# A minibinder for a ribosomal protein acetyltransferase

The target was the [ribosomal protein bS18]-alanine N-acetyltransferase from Microbacterium, possibly a single domain of it.

Target sequence: MALENASFPDDAWSAESMASELGSEHGRYFVDEEDGRIVGYGGVRALVGAPDSDIQTIALDPAFRGQGRGRRMLRLLLDQARERGARETFLEVRDDNEAAQRLYLSEGFIEIGRRPRYYKGGIDAIIMKTGLAGRPSASSGTQTEGIADA

The site lay mainly along the target's strands at Y29 to E33 and R37 to Y41, with neighboring loops and a helix bearing R72, M73 and L76. The binder had 65 residues, forming a short N-terminal strand and three helices.

Starting binder sequence: RIISLEELRKAILERAKGFPPETREIVIKKANEVFDEANSPGASPETAESLLQRFQEVYKESREQ

The predicted pose of the binder on its target:
């Protein structure tokens, strides 16, 4: 009974095979796990060879905020972008999210623009960027950050 | 600790191999749906919180069997 070959044509053409390859070429995504619980998630899009990259998301369980997890996730994502050859990283953050803005400013991001009423409720998106060349890597980093805010 | 989404997916799929076939198929389908959505660009903050909850559900299911 040779019915086990059904995976070949489906896997070879399948959208999941193409999407998996695109994901590995375009982005790197991570979860923050603590004692059997997923408490955070983040991702960066960095096309191999492209000079620009962008933070797709950084999200934390509210009960686990204020412990430096957002800064650690951010630094990891920036390292991933640098390893792929990016020179700059961009992001968009809600105008009403002061904690995230302070984190990004403390990590060297600067505001470069705004998209009016981009988010639900009429909230602007603040567009920020940072250069990657002078940053310490996560493996060689120091505890120079203050206390985590996200 | 922070681990890659691929590493989390592998761990879930590996544990699912020990489940009864019906349960295994359900867990794998849920995991693939959550991970495909997580790799989609442009997630809003509300979508990201929903993804966190769904990650936790799938991860917990993979550990409890």
């Amino acid at each position: 009974m040779a019915l086990e070959n059904a995976s070949f044509p489906d896997d070879a053409w399948s959208a999941e095979s193409m999407a998996s390859e695109l994901g590995s070429e375009h982005g790197r995504y991570f979860v923050d796990e603590e004692d059997g619980r997923i408490v955070g998630y983040g991702g960066v899009r960095a096309l191999v060879g492209a000079p620009d990259s962008d933070i797709q998301t950084i999200a934390l369980d509210p009960a686990f905020r204020g412990q430096g997890r957002g800064r650690r996730m951010l630094r990891l994502l920036l390292d991933q972008a640098r390893e792929r050859g990016a020179r700059e990283t961009f992001l968009e953050v809600r105008d009403d999210n002061e904690a995230a803005q302070r984190l990004y400013l403390s990590e060297g991001f600067i505001e470069i623009g705004r998209r009016p009423r981009y988010y639900k409720g009429g909230i602007d998106a603040i567009i920020m960027k940072t250069g990657l060349a002078g940053r310490p890597s996560a493996s060689s980093g120091t505890q120079t950050e203050g206390i985590a805010d996200a | 600790r922070i681990i890659s989404l691929e590493e989390l997916r592998k761990a879930i799929l590996e544990r699912a191999k020990g489940f009864p076939p019906e349960t295994r198929e359900i867990v794998i389908k849920k995991a693939n749906e959550v991970f495909d959505e997580a790799n989609s660009p442009g997630a809003s903050p509300e979508t990201a919180e929903s993804l966190l909850q769904r990650f936790q559900e799938v991860y917990k299911e993979s550990r409890e069997q």

All structures and effects on binding were computed, and none was tested experimentally. Each step mutated the working design, the best binder up to that point, and was compared with it. Mutated positions always belong to the binder.

## Helix 3 and the N-terminal strand

Step 1 changed Q to W at position 56, in helix 3, and predicted affinity moved sharply downward. The glutamine had rested against target R37 and hydrogen bonded to the backbone of target I38. The variant had no reliable placement on the target, perhaps because the bulky indole could neither fit there nor reproduce that bond. It was discarded.

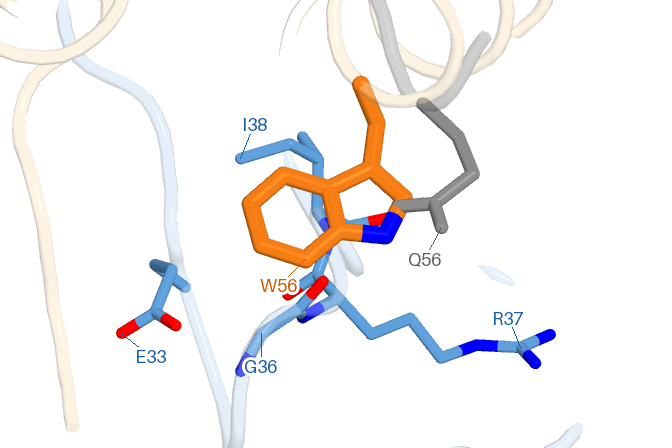
Q to W at position 56, overlaid on the earlier pose near target R37 and I38, with the old side chain gray, the new one orange and target residues blue. These views use one predicted model apiece and draw its polar contacts as dashes; the discussion ignores those that don't recur across predictions.

Step 2 combined I to L at position 2, in the strand, with L to S at position 5, at the start of helix 1. The pair did essentially nothing to predicted binding and was not kept. Leucine retained the contacts with target D32, R72, M73 and L76 but lost F30. Serine preserved both the packing and the backbone hydrogen bond with target Y29, a bond that needs no particular side chain.

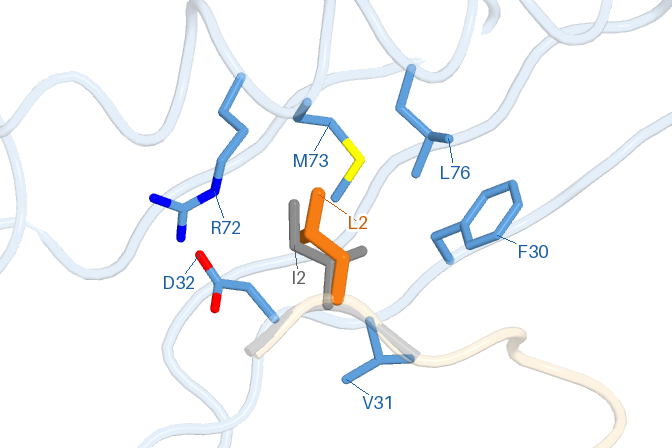
I to L at position 2, near target F30, D32, R72, M73 and L76.

Step 3 changed S to P at position 4, in the strand, and the modeled strength of binding persisted. Proline lay against target F30 as serine had, suggesting that the hydroxyl was dispensable. Binder A38 lost its contacts with target Y41 at no evident cost. The serine stayed.

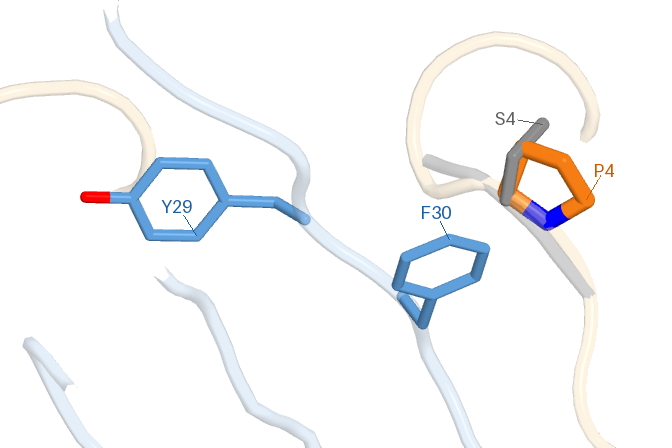
S to P at position 4, beside target Y29 and F30.

Step 4 made three mutations: R to P at position 1, L to M at position 5 and A to R at position 38, in helix 2. Predicted affinity moved downward, and the set was dropped. Proline kept the backbone bond to target E33 but gave up the salt bridge, while methionine reached beyond target Y29 to V31 and Y41. The long arginine lost the alanine's packing and backbone bond with target Y41. No single mutation could be blamed.

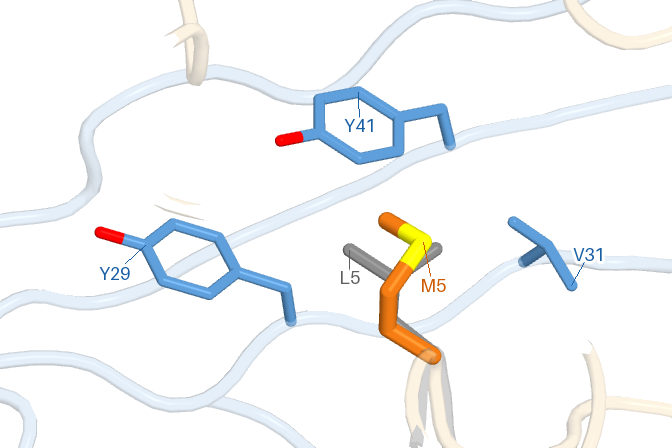
L to M at position 5, among target Y29, V31 and Y41.

## The face of helix 3 and its surroundings

Step 5 changed E to F at position 46, early in helix 3, which reduced predicted binding. The glutamate had only grazed target R94, and phenylalanine found no lasting partner. Trading a charge near an arginine for an unpartnered hydrophobic ring may have been costly, although the contacts explained little. The glutamate was retained.

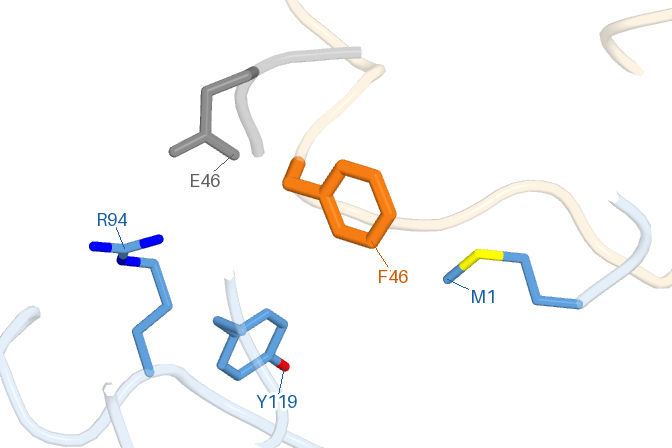
E to F at position 46, near target R94 and Y119.

In step 6, with F to L at position 55 in helix 3, the computed strength of binding grew. Phenylalanine had touched target I38 and Y41, whereas leucine touched only Y41. The gain therefore came with less contact, possibly because a smaller hydrophobic side chain let the helix settle more comfortably. This variant became the working design.

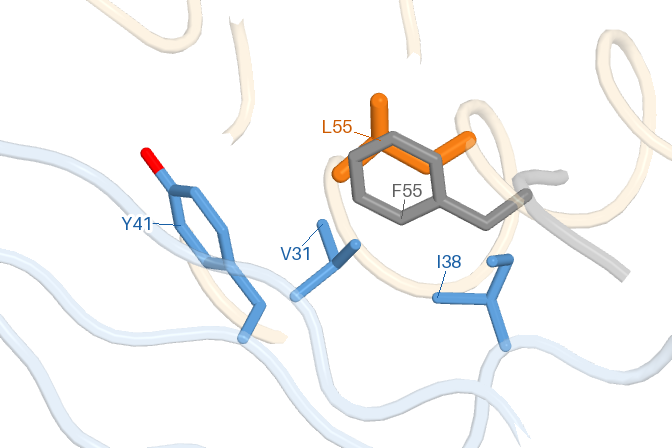
F to L at position 55, beside target V31, I38 and Y41.

Step 7 paired R to S at position 1 with E to Q at position 49, in helix 3. Predicted affinity moved upward, and both were carried forward. The starting salt bridges from these positions, to target E33 and R65 respectively, were already absent from the working design. Serine kept the backbone bond to E33, and glutamine, whose amide can donate a hydrogen bond, gained one to the backbone of target L60. Binder L52 also picked up target V39. The new bond was a plausible cause, but neither mutation was tested alone.

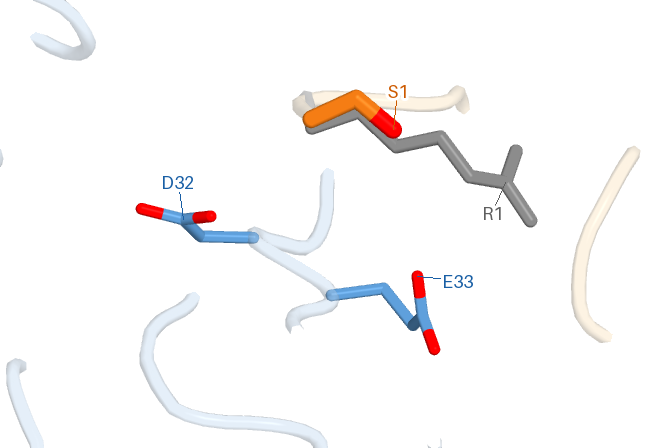
R to S at position 1, beside target D32 and E33.

Step 8 introduced Y to P at position 59 and R to M at position 63, late in helix 3. The pair greatly reduced predicted binding and was rejected. The tyrosine had hydrogen bonded to target E33 and covered G36, R37 and I38, while the arginine lay against G36. No dependable complex emerged. Proline removed the ring and probably disturbed the helix, though methionine may have contributed.

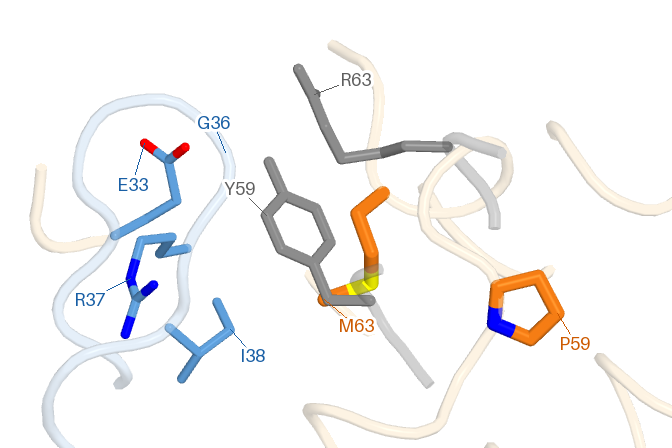
Y to P at position 59 and R to M at position 63, overlaid on the earlier pose near target E33, G36, R37 and I38.

## The strand, the end of helix 2 and the central contacts

For step 9, I to M at position 2 with N to A at position 39 in helix 2, the predicted strength of binding held steady. Methionine, like leucine earlier, lost target F30 but kept the rest of that patch. Alanine packed against target Y29 and made a backbone hydrogen bond to it, where asparagine had scarcely reached. Small effects may have canceled, and neither mutation was adopted.

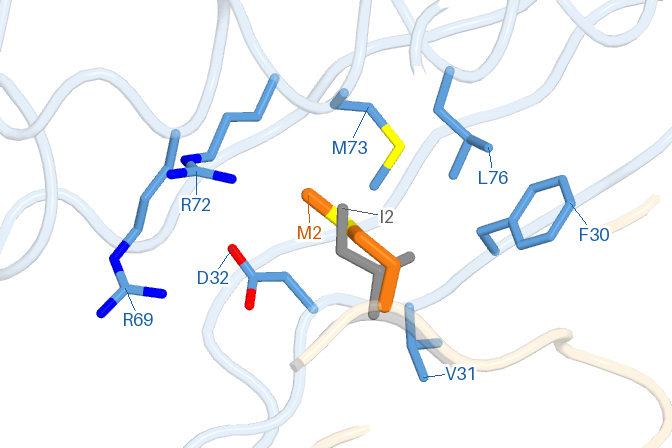
I to M at position 2, near target F30, D32, R72, M73 and L76.

Under step 10, Q to V at position 49 with R to Y at position 63, modeled affinity fell steeply. Valine could not make the glutamine's bond to the backbone of target L60 and lay instead against G40, Y41 and A59. Tyrosine lost the contact with target G36. The binder shifted, separating its L8, P45 and L51 from target I38, Y119 and Y41, respectively. The new packing apparently did not compensate, and the pair was discarded.

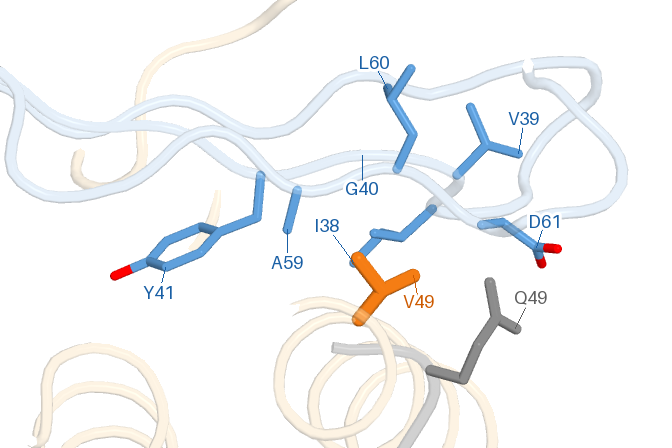
Q to V at position 49, with the old binder overlaid on the new pose near target G40, Y41, A59 and L60.

Step 11 combined S to A at position 1, N to D at position 39 and L to R at position 55. Predicted binding was greatly reduced, and all were dropped. With no credible pose, the former contacts with target E33, Y29 and Y41 could not be followed. Placing a charged arginine where leucine had met the Y41 ring was a likely cause, but it was not isolated.

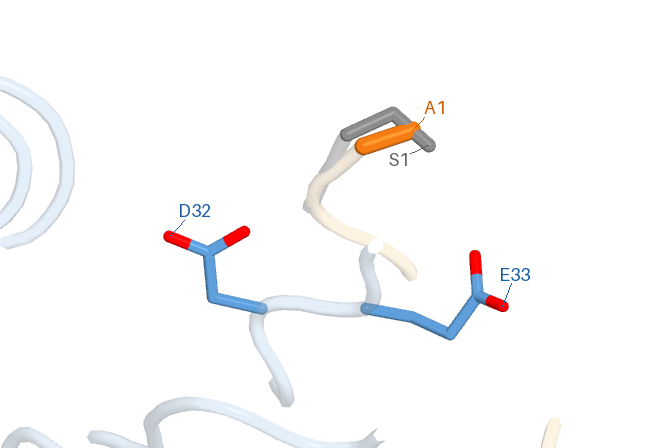
S to A at position 1, beside target D32 and E33.

In step 12, S to N at position 1 with N to I at position 39, the expected strength of binding stayed about level. The backbone bond to target E33 survived again. Isoleucine packed against target E21, L22 and Y29 and made a backbone bond to Y29, while binder Y59 lost its hydrogen bond to E33. The added contacts brought no net benefit, so the working design stood.

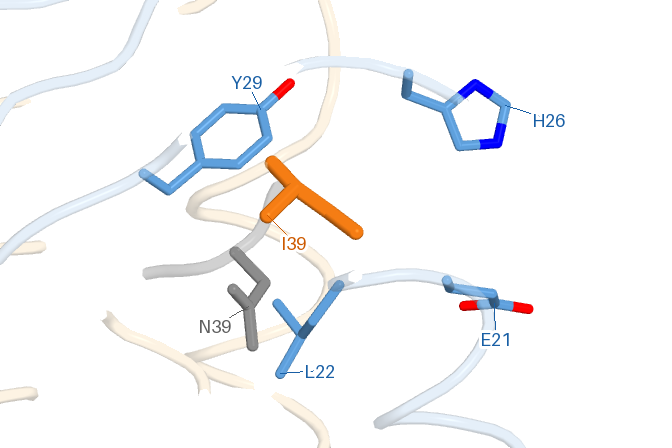
N to I at position 39, near target E21, L22 and Y29.

Step 13 changed P to K at position 41, in the loop before helix 3, together with L to F at position 52 and Y to G at position 59, in that helix. Predicted affinity dropped sharply, and the variant, which could not be placed with confidence, was rejected. The proline had touched target Y29, and the leucine had nestled among target I38 to G40 and A59 to D61. Phenylalanine may have crowded that space, while glycine removed the tyrosine's contacts and is a poor helix former.

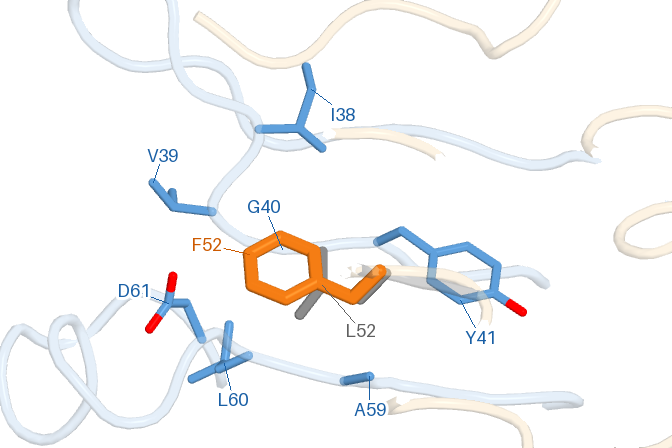
L to F at position 52, overlaid on the earlier pose among target I38 to Y41 and A59 to D61.

## The connecting loop and helix 3

Step 14 combined P to K at position 41, G to P at position 42 and Q to S at position 56. The set improved predicted binding and became the working design. Lysine made a backbone hydrogen bond to target Y29 and packed against target Q56. Proline met target Y41 and T57, where glycine had no stable contact, and may have stiffened the loop. Serine preserved the glutamine's packing and hydrogen bond with target I38. The credit could not be divided, but the lysine's presence here suggested that positions 52 and 59 had caused the loss in step 13.

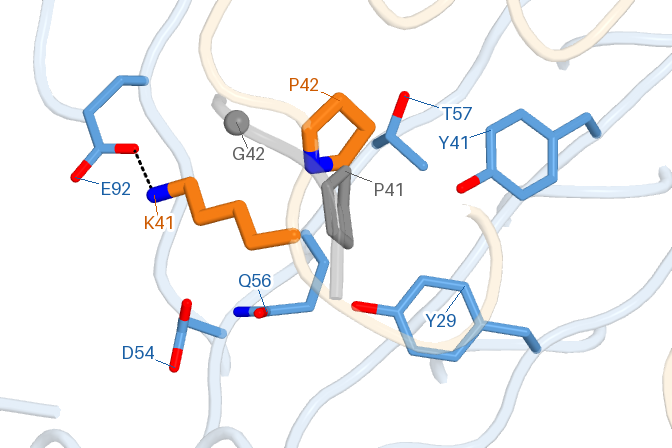
P to K at position 41 and G to P at position 42, near target Y29, Y41, Q56 and T57.

With S to I at position 56, in step 15, the predicted strength of binding shrank drastically, and no convincing pose remained. Isoleucine has no polar group to replace the serine's bond to the backbone of target I38. Together with the tryptophan result, this suggested a need for a polar side chain of modest bulk. The serine was kept.

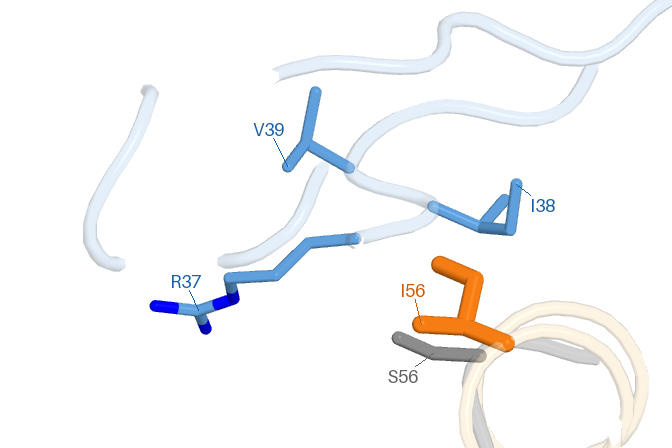
S to I at position 56, overlaid on the earlier pose beside target R37, I38 and V39.

Step 16 brought together I to M at position 2, N to L at position 39 and S to N at position 56. Computed affinity moved downward, and none was retained. Methionine again lost target F30, and asparagine kept the bond to target I38. Leucine gained packing and a backbone bond with target Y29, but binder S40 and K41 lost their bonds to it, hinting at competition for that tyrosine. Binder I3 also traded packing on target V31 for E33.

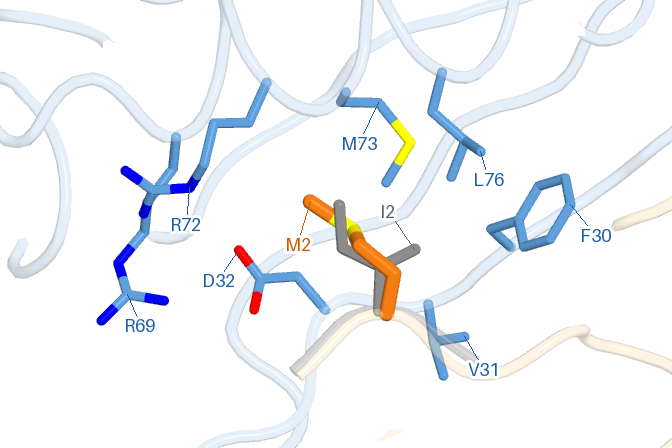
I to M at position 2, shown with target F30, V31, D32, R72, M73 and L76.

Step 17 made K to Q at position 41, L to Y at position 55 and R to L at position 63. This greatly reduced predicted binding, and the set was discarded. Glutamine lost the lysine's contacts with target Y29 and Q56, while leucine still touched target G36. Tyrosine reached target I38 and Y41, as phenylalanine once had. Binder A38 and S40 came away from target Y41 and Y29, respectively. A large ring at position 55 may have displaced the loop, though the loop's own mutation could equally have done so.

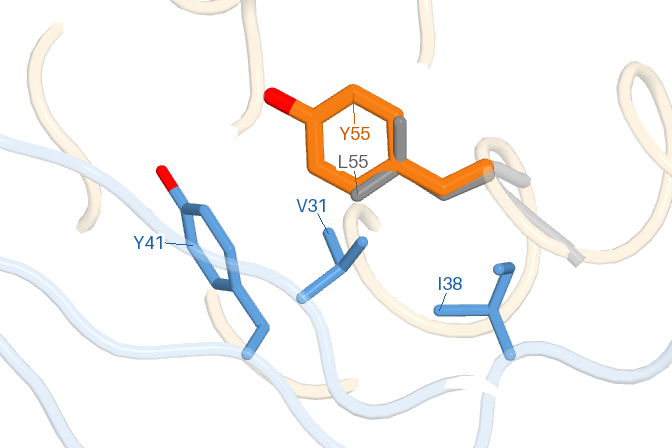
L to Y at position 55, beside target V31, I38 and Y41.

## What the target wants from a binder

The best design came from step 14 and carried six mutations: R to S at position 1, P to K at 41, G to P at 42, E to Q at 49, F to L at 55 and Q to S at 56. Its interface was modeled with confidence, and it was predicted to bind far better than the starting design.

Final binder sequence: SIISLEELRKAILERAKGFPPETREIVIKKANEVFDEANSKPASPETAQSLLQRLSEVYKESREQ

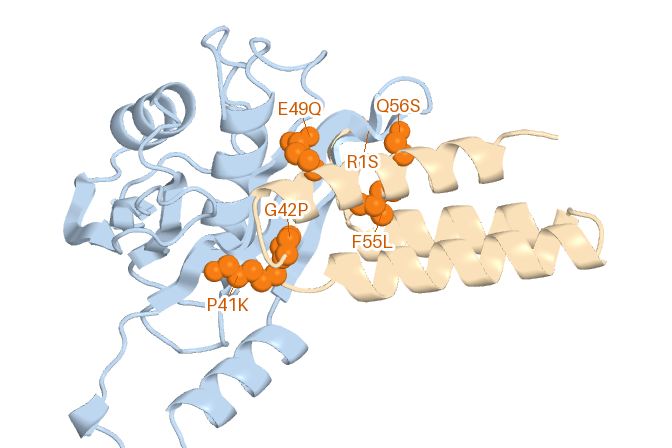
The final complex, with the target pale blue, the binder pale orange and side chains that differ from the start as orange spheres.

The predictions favored a binder whose backbone at positions 1, 3 and 5 paired with target E33, V31 and Y29, with a hydrophobic residue at position 2 against the R72, M73 and L76 patch. Side chains at the N-terminus were fairly tolerant of change. In the binder's loop, K41 and P42 were favored as part of a set, meeting target Y29, Q56, Y41 and T57.

Helix 3 was more demanding. The models favored glutamine at position 49 and serine or glutamine at 56, each bonding to target backbone, along with leucine at 52 and 55 and tyrosine at 59. Single mutations argued against tryptophan or isoleucine at 56 and phenylalanine at 46 or 55. Combined mutations cautioned, less firmly, against valine at 49, a ring at 52, arginine or tyrosine at 55, and proline or glycine at 59. Overall, the predictions favored modestly sized side chains and well-placed hydrogen bonds over added hydrophobic bulk.